The target is the bleomycin resistance protein, which protects bacteria by sequestering the antibiotic bleomycin. The site spans two helical stretches and their neighboring loops and strands, with a small hydrophobic patch bordered by charged side chains.

Target sequence: MFKMNALVPELIVSDLGQSLRFYCDVLGFKVEYDRAEDKFAFLSFGNSQIMLEQDWHTDSPWRVGPLEPPFGRGMNLSIECPDALALAGALERAGYTLRQAVEERWYRSNDQHRGQRNFLVLDPDGYLLRFAEDLGWR

The starting design is an 82-residue minibinder with two helices: KRKLTEAEREALREELAALKERWGEALEQRAVLTAQILSIEEEGPSEEADREIAALEAEIEVYREQLDELGKEIRAVREALA

Modelled complex:
Amino acid sequence: MFKMNALVPELIVSDLGQSLRFYCDVLGFKVEYDRAEDKFAFLSFGNSQIMLEQDWHTDSPWRVGPLEPPFGRGMNLSIECPDALALAGALERAGYTLRQAVEERWYRSNDQHRGQRNFLVLDPDGYLLRFAEDLGWR
Amino acid sequence: KRKLTEAEREALREELAALKERWGEALEQRAVLTAQILSIEEEGPSEEADREIAALEAEIEVYREQLDELGKEIRAVREALA
Repeated sequence: MFKMNALVPELIVSDLGQSLRFYCDVLGFKVEYDRAEDKFAFLSFGNSQIMLEQDWHTDSPWRVGPLEPPFGRGMNLSIECPDALALAGALERAGYTLRQAVEERWYRSNDQHRGQRNFLVLDPDGYLLRFAEDLGWR
Repeated sequence: KRKLTEAEREALREELAALKERWGEALEQRAVLTAQILSIEEEGPSEEADREIAALEAEIEVYREQLDELGKEIRAVREALA
């Protein structure tokens, strides 16, 4: 059995099938387990974990107000990835538009620089994702 | 943690590049299978379509596992280089 992280975001989604195509089929997230009767899936991507649930109970304590796209306004999820260019390419080939194209930045720390490549994309409900690749030092 | 020689660091950088190439290739091959599923679904349901989609989904799961393993290797190499 896999081990849950200490913090695992749960995203209410409008259509679980649509979300699973985006996260799993395009981005390569793994379904660790699901509960079809709850329209729920637990996903992982490297060391990152998220839960998706298609919420159809409007009087639940989980629902803190009306949900209208884009969902998740004011937050984002930053997710480490092995190769930002490859992942961005997979999204574009599948017909998804990036919110921000891949950018590479090098930040000085003493006599060295640390590099990162990242891009932004919205999931099908508008949740903002930042995929980040660590390029190490130079 | 032992300090790496420059030769060891270069070898790890070469390994990292190779692992990233394999990771990206697996990602692309899985996307090809996804496109095949979508094409079959556009033709409408049938018993043959259901069997073909199930086989493609099984292949996709193999690539999902491969992506996870390669991702672990990439993280390990990056940690060694840190």

All structures and all effects of sequence changes described here are computed predictions, not measurements.

At the start, the binder's first helix lays W23 and L27 on the patch around target P82, L87 and A90, with binder K20 and R30 making polar contacts on either side. Its second helix adds I74, R75 and R78. Each trial modifies the incumbent, the best design so far.

Trial 1 is K20R+R64L+D68E. For this binder, the predicted association with the target is strongly disfavored relative to the incumbent. Binder R20 keeps the lysine's salt bridge to target E133 and adds one to D83, while remaining near the positive R117. Binder L64 only grazes the target, and E68 pairs with target K30. These added salt bridges do not explain the loss, and no single substitution can be blamed from this trial.

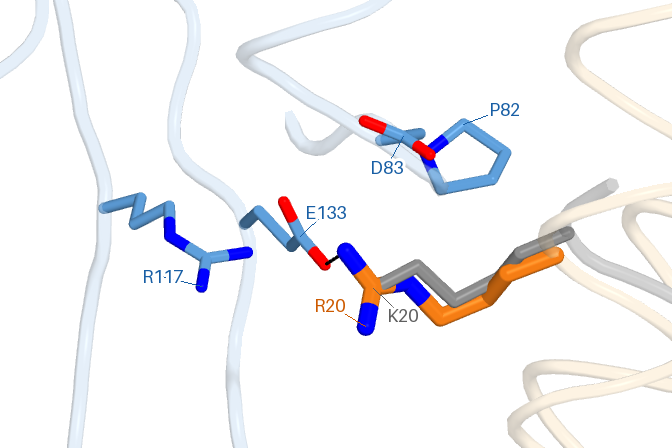
K20R, with the old side chain in gray, the new one in orange, and target P82, D83, R117 and E133 in blue. Only one of the repeated predictions is pictured each time, with dashes for its possible hydrogen bonds; the description keeps to bonds found in a majority of the models.

In trial 2, the modelled interaction between the target and the K20G variant suffers badly. The lysine rests against target D83 and pairs with E133, whereas with glycine the binder cannot be placed reliably. Losing the side chain and loosening the first helix may both contribute.

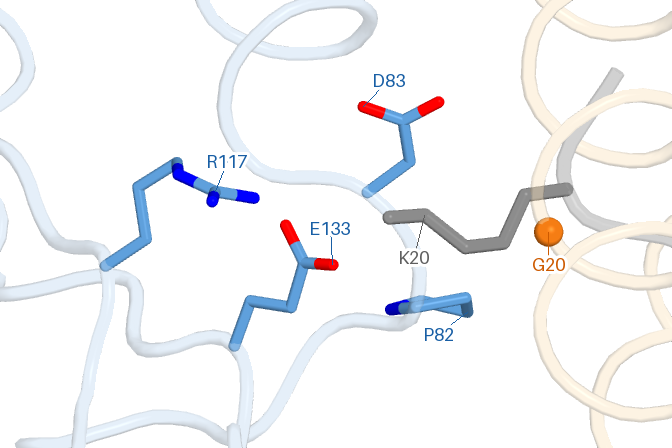
K20G beside target P82, D83, R117 and E133.

Trial 3, W23K, is a large predicted setback. The tryptophan covers target F45, P82, D83, A86 and L87, but the lysine variant has no dependable bound arrangement. A flexible, charged chain is probably a poor replacement for a broad ring on this mostly nonpolar surface.

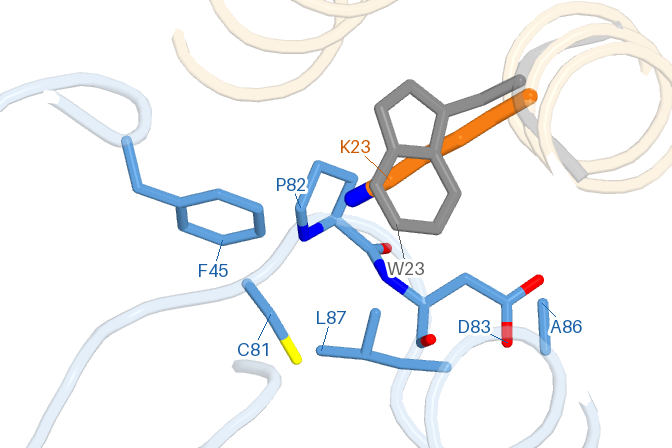
W23K, laid onto the earlier design's pose, with target F45, P82, D83, A86 and L87.

Trial 4, D68G, seems not to matter for predicted binding. Neither residue at this second-helix position holds a consistent contact with the target, so there is little to lose. The starting design remains the incumbent.

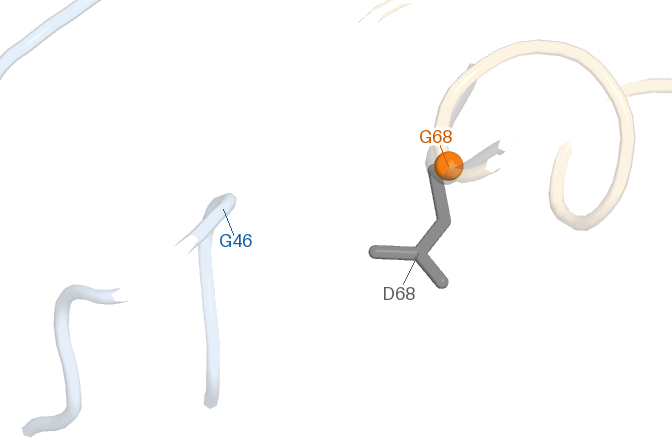
D68G with target G46.

Trial 5 introduces A31V, and the computed association is favored over the incumbent's. Alanine makes no lasting contact from this spot on the first helix, while valine reaches target A90, plausibly filling a small hydrophobic gap. Binder E28 also gains a salt bridge to target R93, and binder R30 and T34 gain hydrogen bonds to the target backbone. A31V is carried forward.

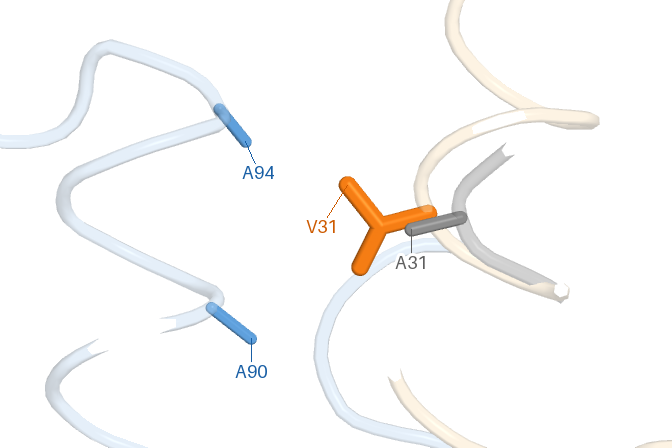
A31V facing target A90 and A94.

In trial 6, the predicted interaction of the W23F variant with the target suffers. Phenylalanine still meets target P82 and D83 but gives up A86 and L87, and the hydrogen bonds of binder R30 shift. The smaller ring appears to cover too little of the patch in this setting.

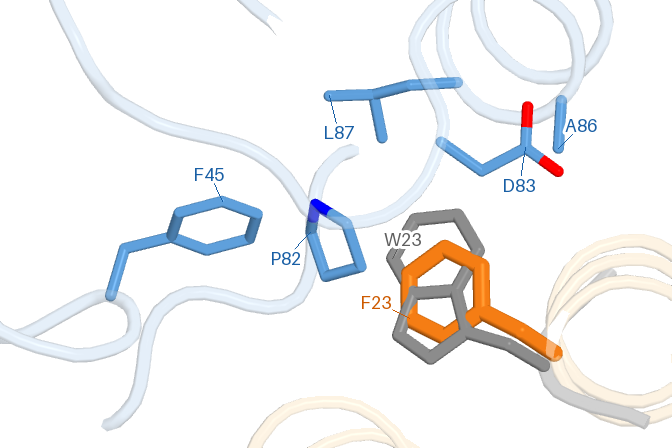
W23F among target F45, P82, D83, A86 and L87.

Trial 7, K20R alone, is a large computed setback. Arginine again forms salt bridges with target D83 and E133, so this substitution could account for the loss in trial 1. Its bulkier charged group may be harder to accommodate beside target R117, but lysine is near that residue too, and the contacts leave the cause unsettled.

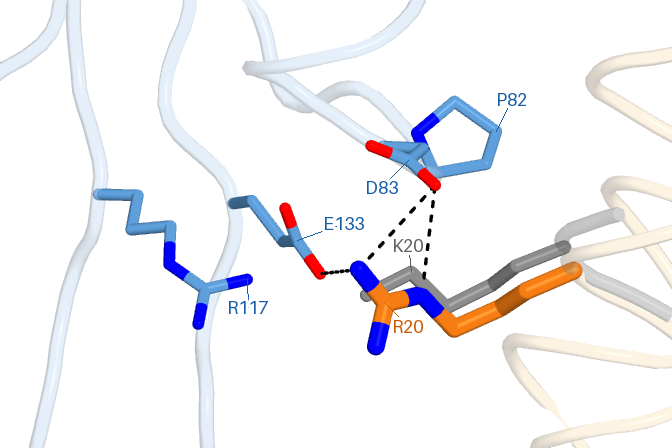
K20R near target P82, D83, R117 and E133.

Trial 8, E28D+R75L+A82R, seems to hurt modelled binding. Binder D28 keeps the salt bridge to target R93 but loses the longer glutamate's packing there. Binder L75 lies against target E80, as the arginine does. At the binder's end, R82 pairs with target E80 and D134 but approaches the positive R114. Lost packing and repulsion are both possible causes, and the trial cannot separate them.

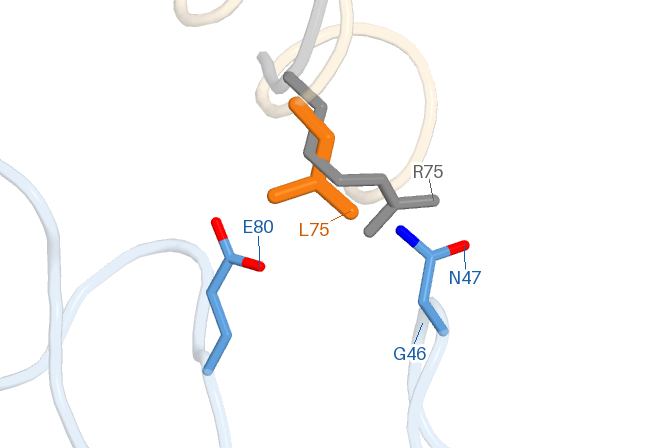
R75L with target G46, N47 and E80.

For the binder carrying L27E in trial 9, the expected association is disfavored relative to the incumbent. The first-helix leucine touches target A86, L87 and A90, of which glutamate retains only L87. Placing a carboxylate on these nonpolar residues probably costs hydration without offering a charged partner in return.

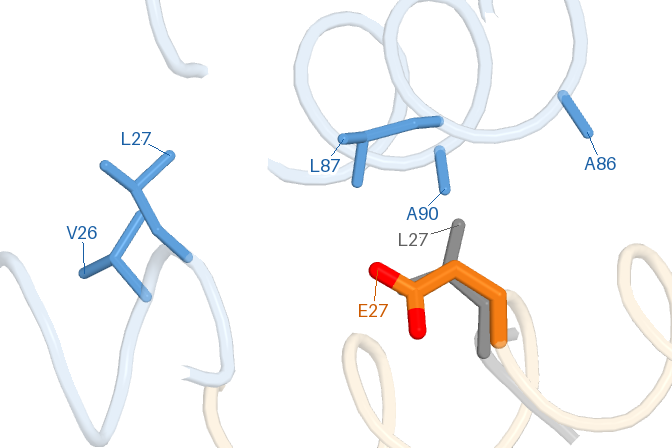
Binder L27E beside target V26, L27, A86, L87 and A90.

In trial 10, the computed interaction between the target and the R30K variant is essentially unaffected. Arginine donates hydrogen bonds to the backbone of target D25, V26 and L27. Lysine bonds to the backbone of target C24 and D25 and leans on D25, suggesting that the exact bonding pattern is unimportant.

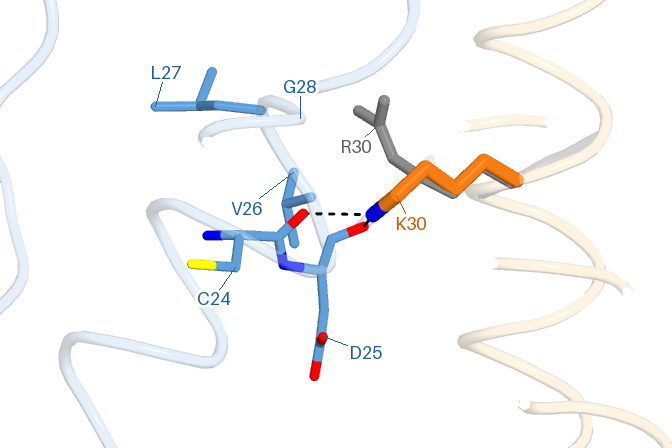
Binder R30K along target C24 through G28.

Trial 11, R75P, is a predicted setback. Proline still touches target E80, but contacts shift elsewhere: binder W23 loses target A86, and binder R30 loses target V26 and L27 while gaining C24. New second-helix contacts with target K30 and G46 do not compensate. Proline lacks the backbone hydrogen that a helix needs, so distortion is a plausible cause.

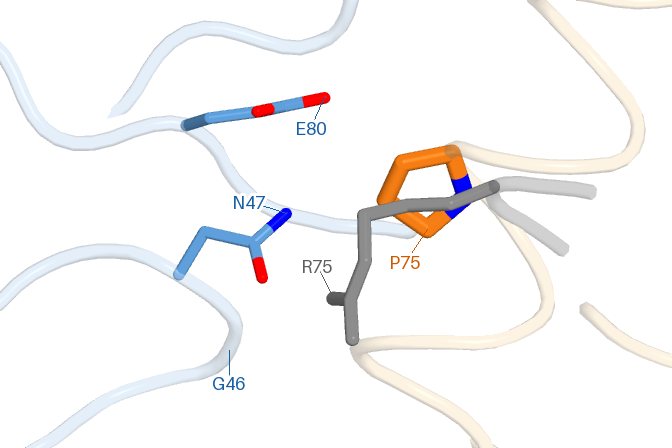
R75P next to target G46, N47 and E80.

Trial 12, R30M, seems to help predicted binding. Methionine gives up the arginine's hydrogen bonds to the target backbone and rests against target D25. Binder V31 now also reaches target R93 and A94, and binder D68 pairs with target K30. Since lysine only matches arginine, an uncharged chain may be easier to bury here than either cation. R30M joins A31V in the incumbent.

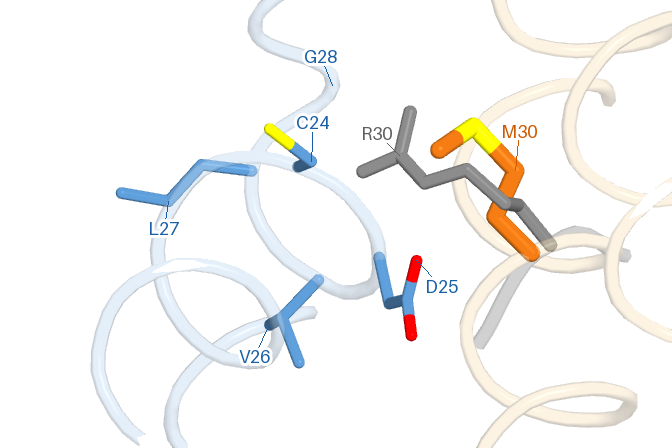
R30M along target C24 through G28.

With L38V in trial 13, the modelled association is on par with the incumbent's. Both side chains contact target R21 from the first helix, so the smaller one apparently suffices. Leucine is retained.

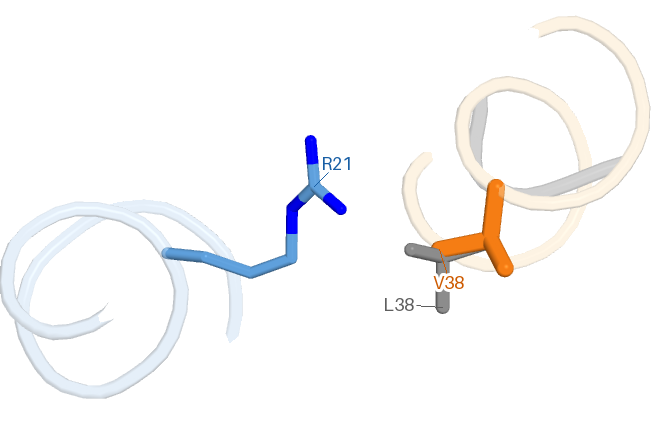
L38V beside target R21.

In trial 14, the predicted interaction of the D50S variant is about unchanged. Neither aspartate nor serine engages the target steadily from this part of the second helix, and the incumbent stands.

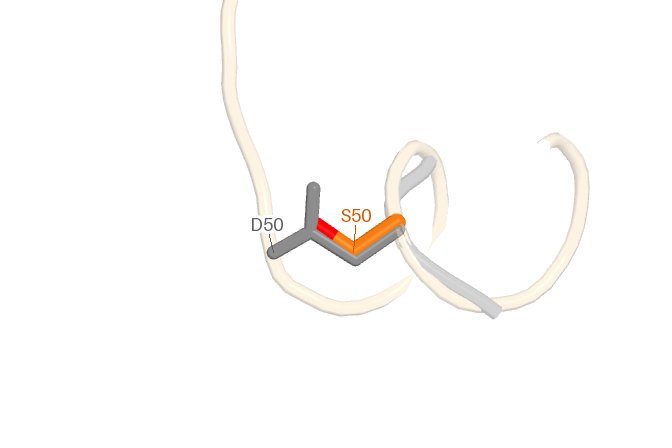
D50S, with no target residue close enough to draw.

Trial 15, W23F+R64V+R75F, is a computed improvement. Binder F23 holds target P82, D83 and L87 but gives up F45 and A86. Binder V64 keeps the packing against target G28 and K30, shedding the arginine's salt bridge to D25 and hydrogen bonds to the backbone of C24 and F29. Binder F75 lies across target E80, C81 and P82, whereas the arginine touches G46. Elsewhere, binder E65 gains contact with target K30, while binder E28 and M30 lose target R93 and D25, respectively.

Because W23F alone is unfavorable in an earlier background, the gain may come from replacing the arginines with nonpolar residues, though no substitution can be credited individually. All three are carried forward.

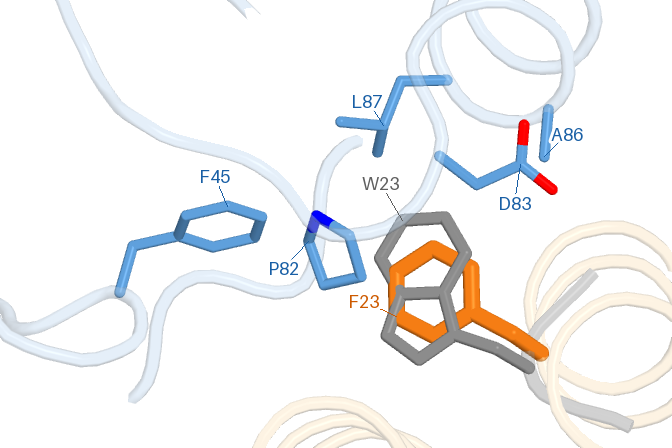
W23F against target F45, P82, D83, A86 and L87.

Trial 16, F75L, seems to make little difference to expected binding. Leucine merely brushes target E80 and loses C81 and P82, which suggests that the ring's wider contact contributes little. Phenylalanine stays.

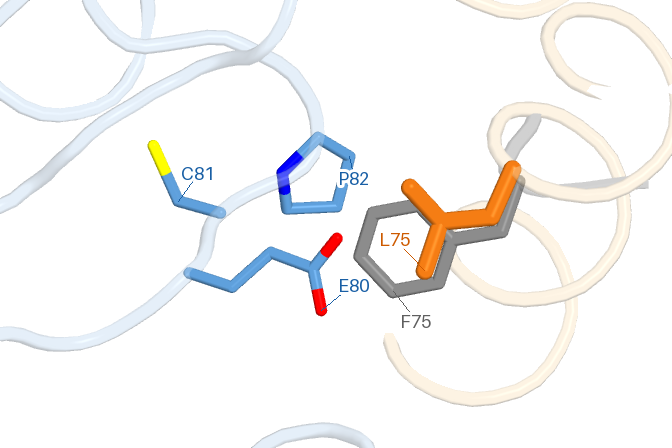
F75L with target E80, C81 and P82.

For the binder carrying F75A in trial 17, the predicted association is on par with the incumbent's. Alanine has no persistent target contact, while binder T34 gains a hydrogen bond to the backbone of target D25. The F75 ring is therefore unlikely to explain trial 15, although removing the arginine there could still matter. The substitution is not kept.

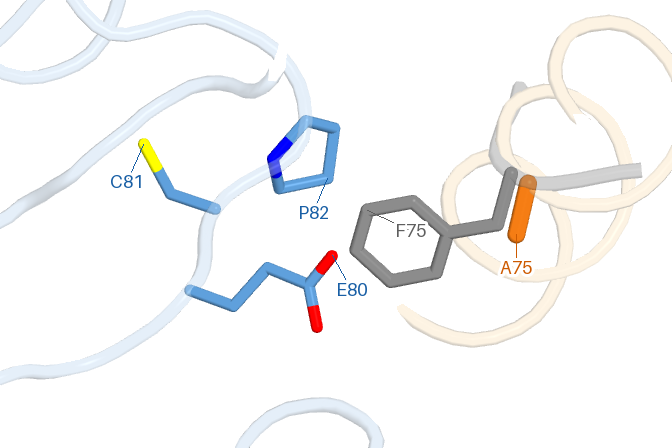
F75A with target E80, C81 and P82.

In trial 18, the modelled interaction between the target and the F23Y variant is largely unaffected. Tyrosine covers target P82, D83 and L87 just as phenylalanine does, and binder M30 regains target D25. The added hydroxyl appears tolerated without being useful, so the incumbent is unchanged.

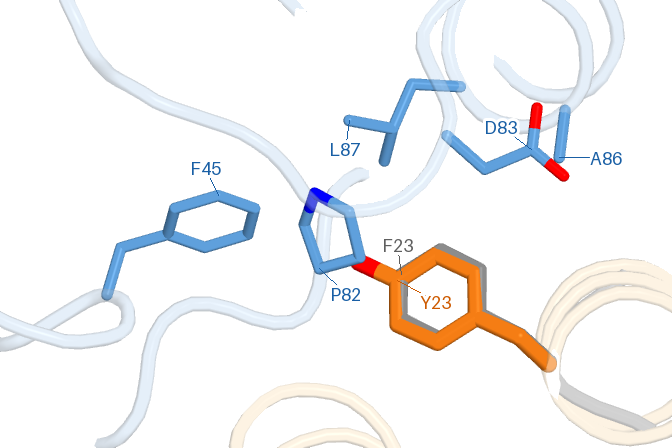
F23Y among target F45, P82, D83, A86 and L87.

The best design overall comes from trial 15 and carries W23F+R30M+A31V+R64V+R75F. Its interface is confidently modelled, and it is predicted to bind far better than the start.

Final sequence: KRKLTEAEREALREELAALKERFGEALEQMVVLTAQILSIEEEGPSEEADREIAALEAEIEVYVEQLDELGKEIFAVREALA

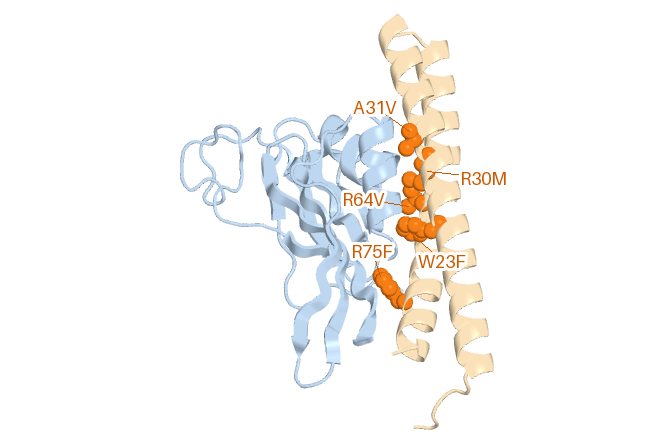
The final complex, with the target in pale blue, the binder in pale orange and the side chains that differ from the start as orange spheres.

Against this target, the predictions favor a mostly nonpolar face on the binder's first helix: an aromatic ring at 23 over target P82, D83 and L87, leucine at 27 against target A86, L87 and A90, and valine at 31 reaching target A90, R93 and A94. Methionine is preferred to arginine or lysine at binder position 30. At binder position 20, lysine paired with target E133 is strongly preferred to arginine or glycine.

On the second helix, the favored design sets V64 against target G28 and K30, and I74 against target P82. Salt bridges line the edges, from binder E41 to target R21, binder E65 and D68 to target K30, and binder R78 to target E80, though their individual value is not established. Binder position 75 accepts phenylalanine, leucine or alanine. The predictions argue against lysine at binder position 23, glutamate at 27 and proline at 75, and against assuming that an extra salt bridge will improve a design.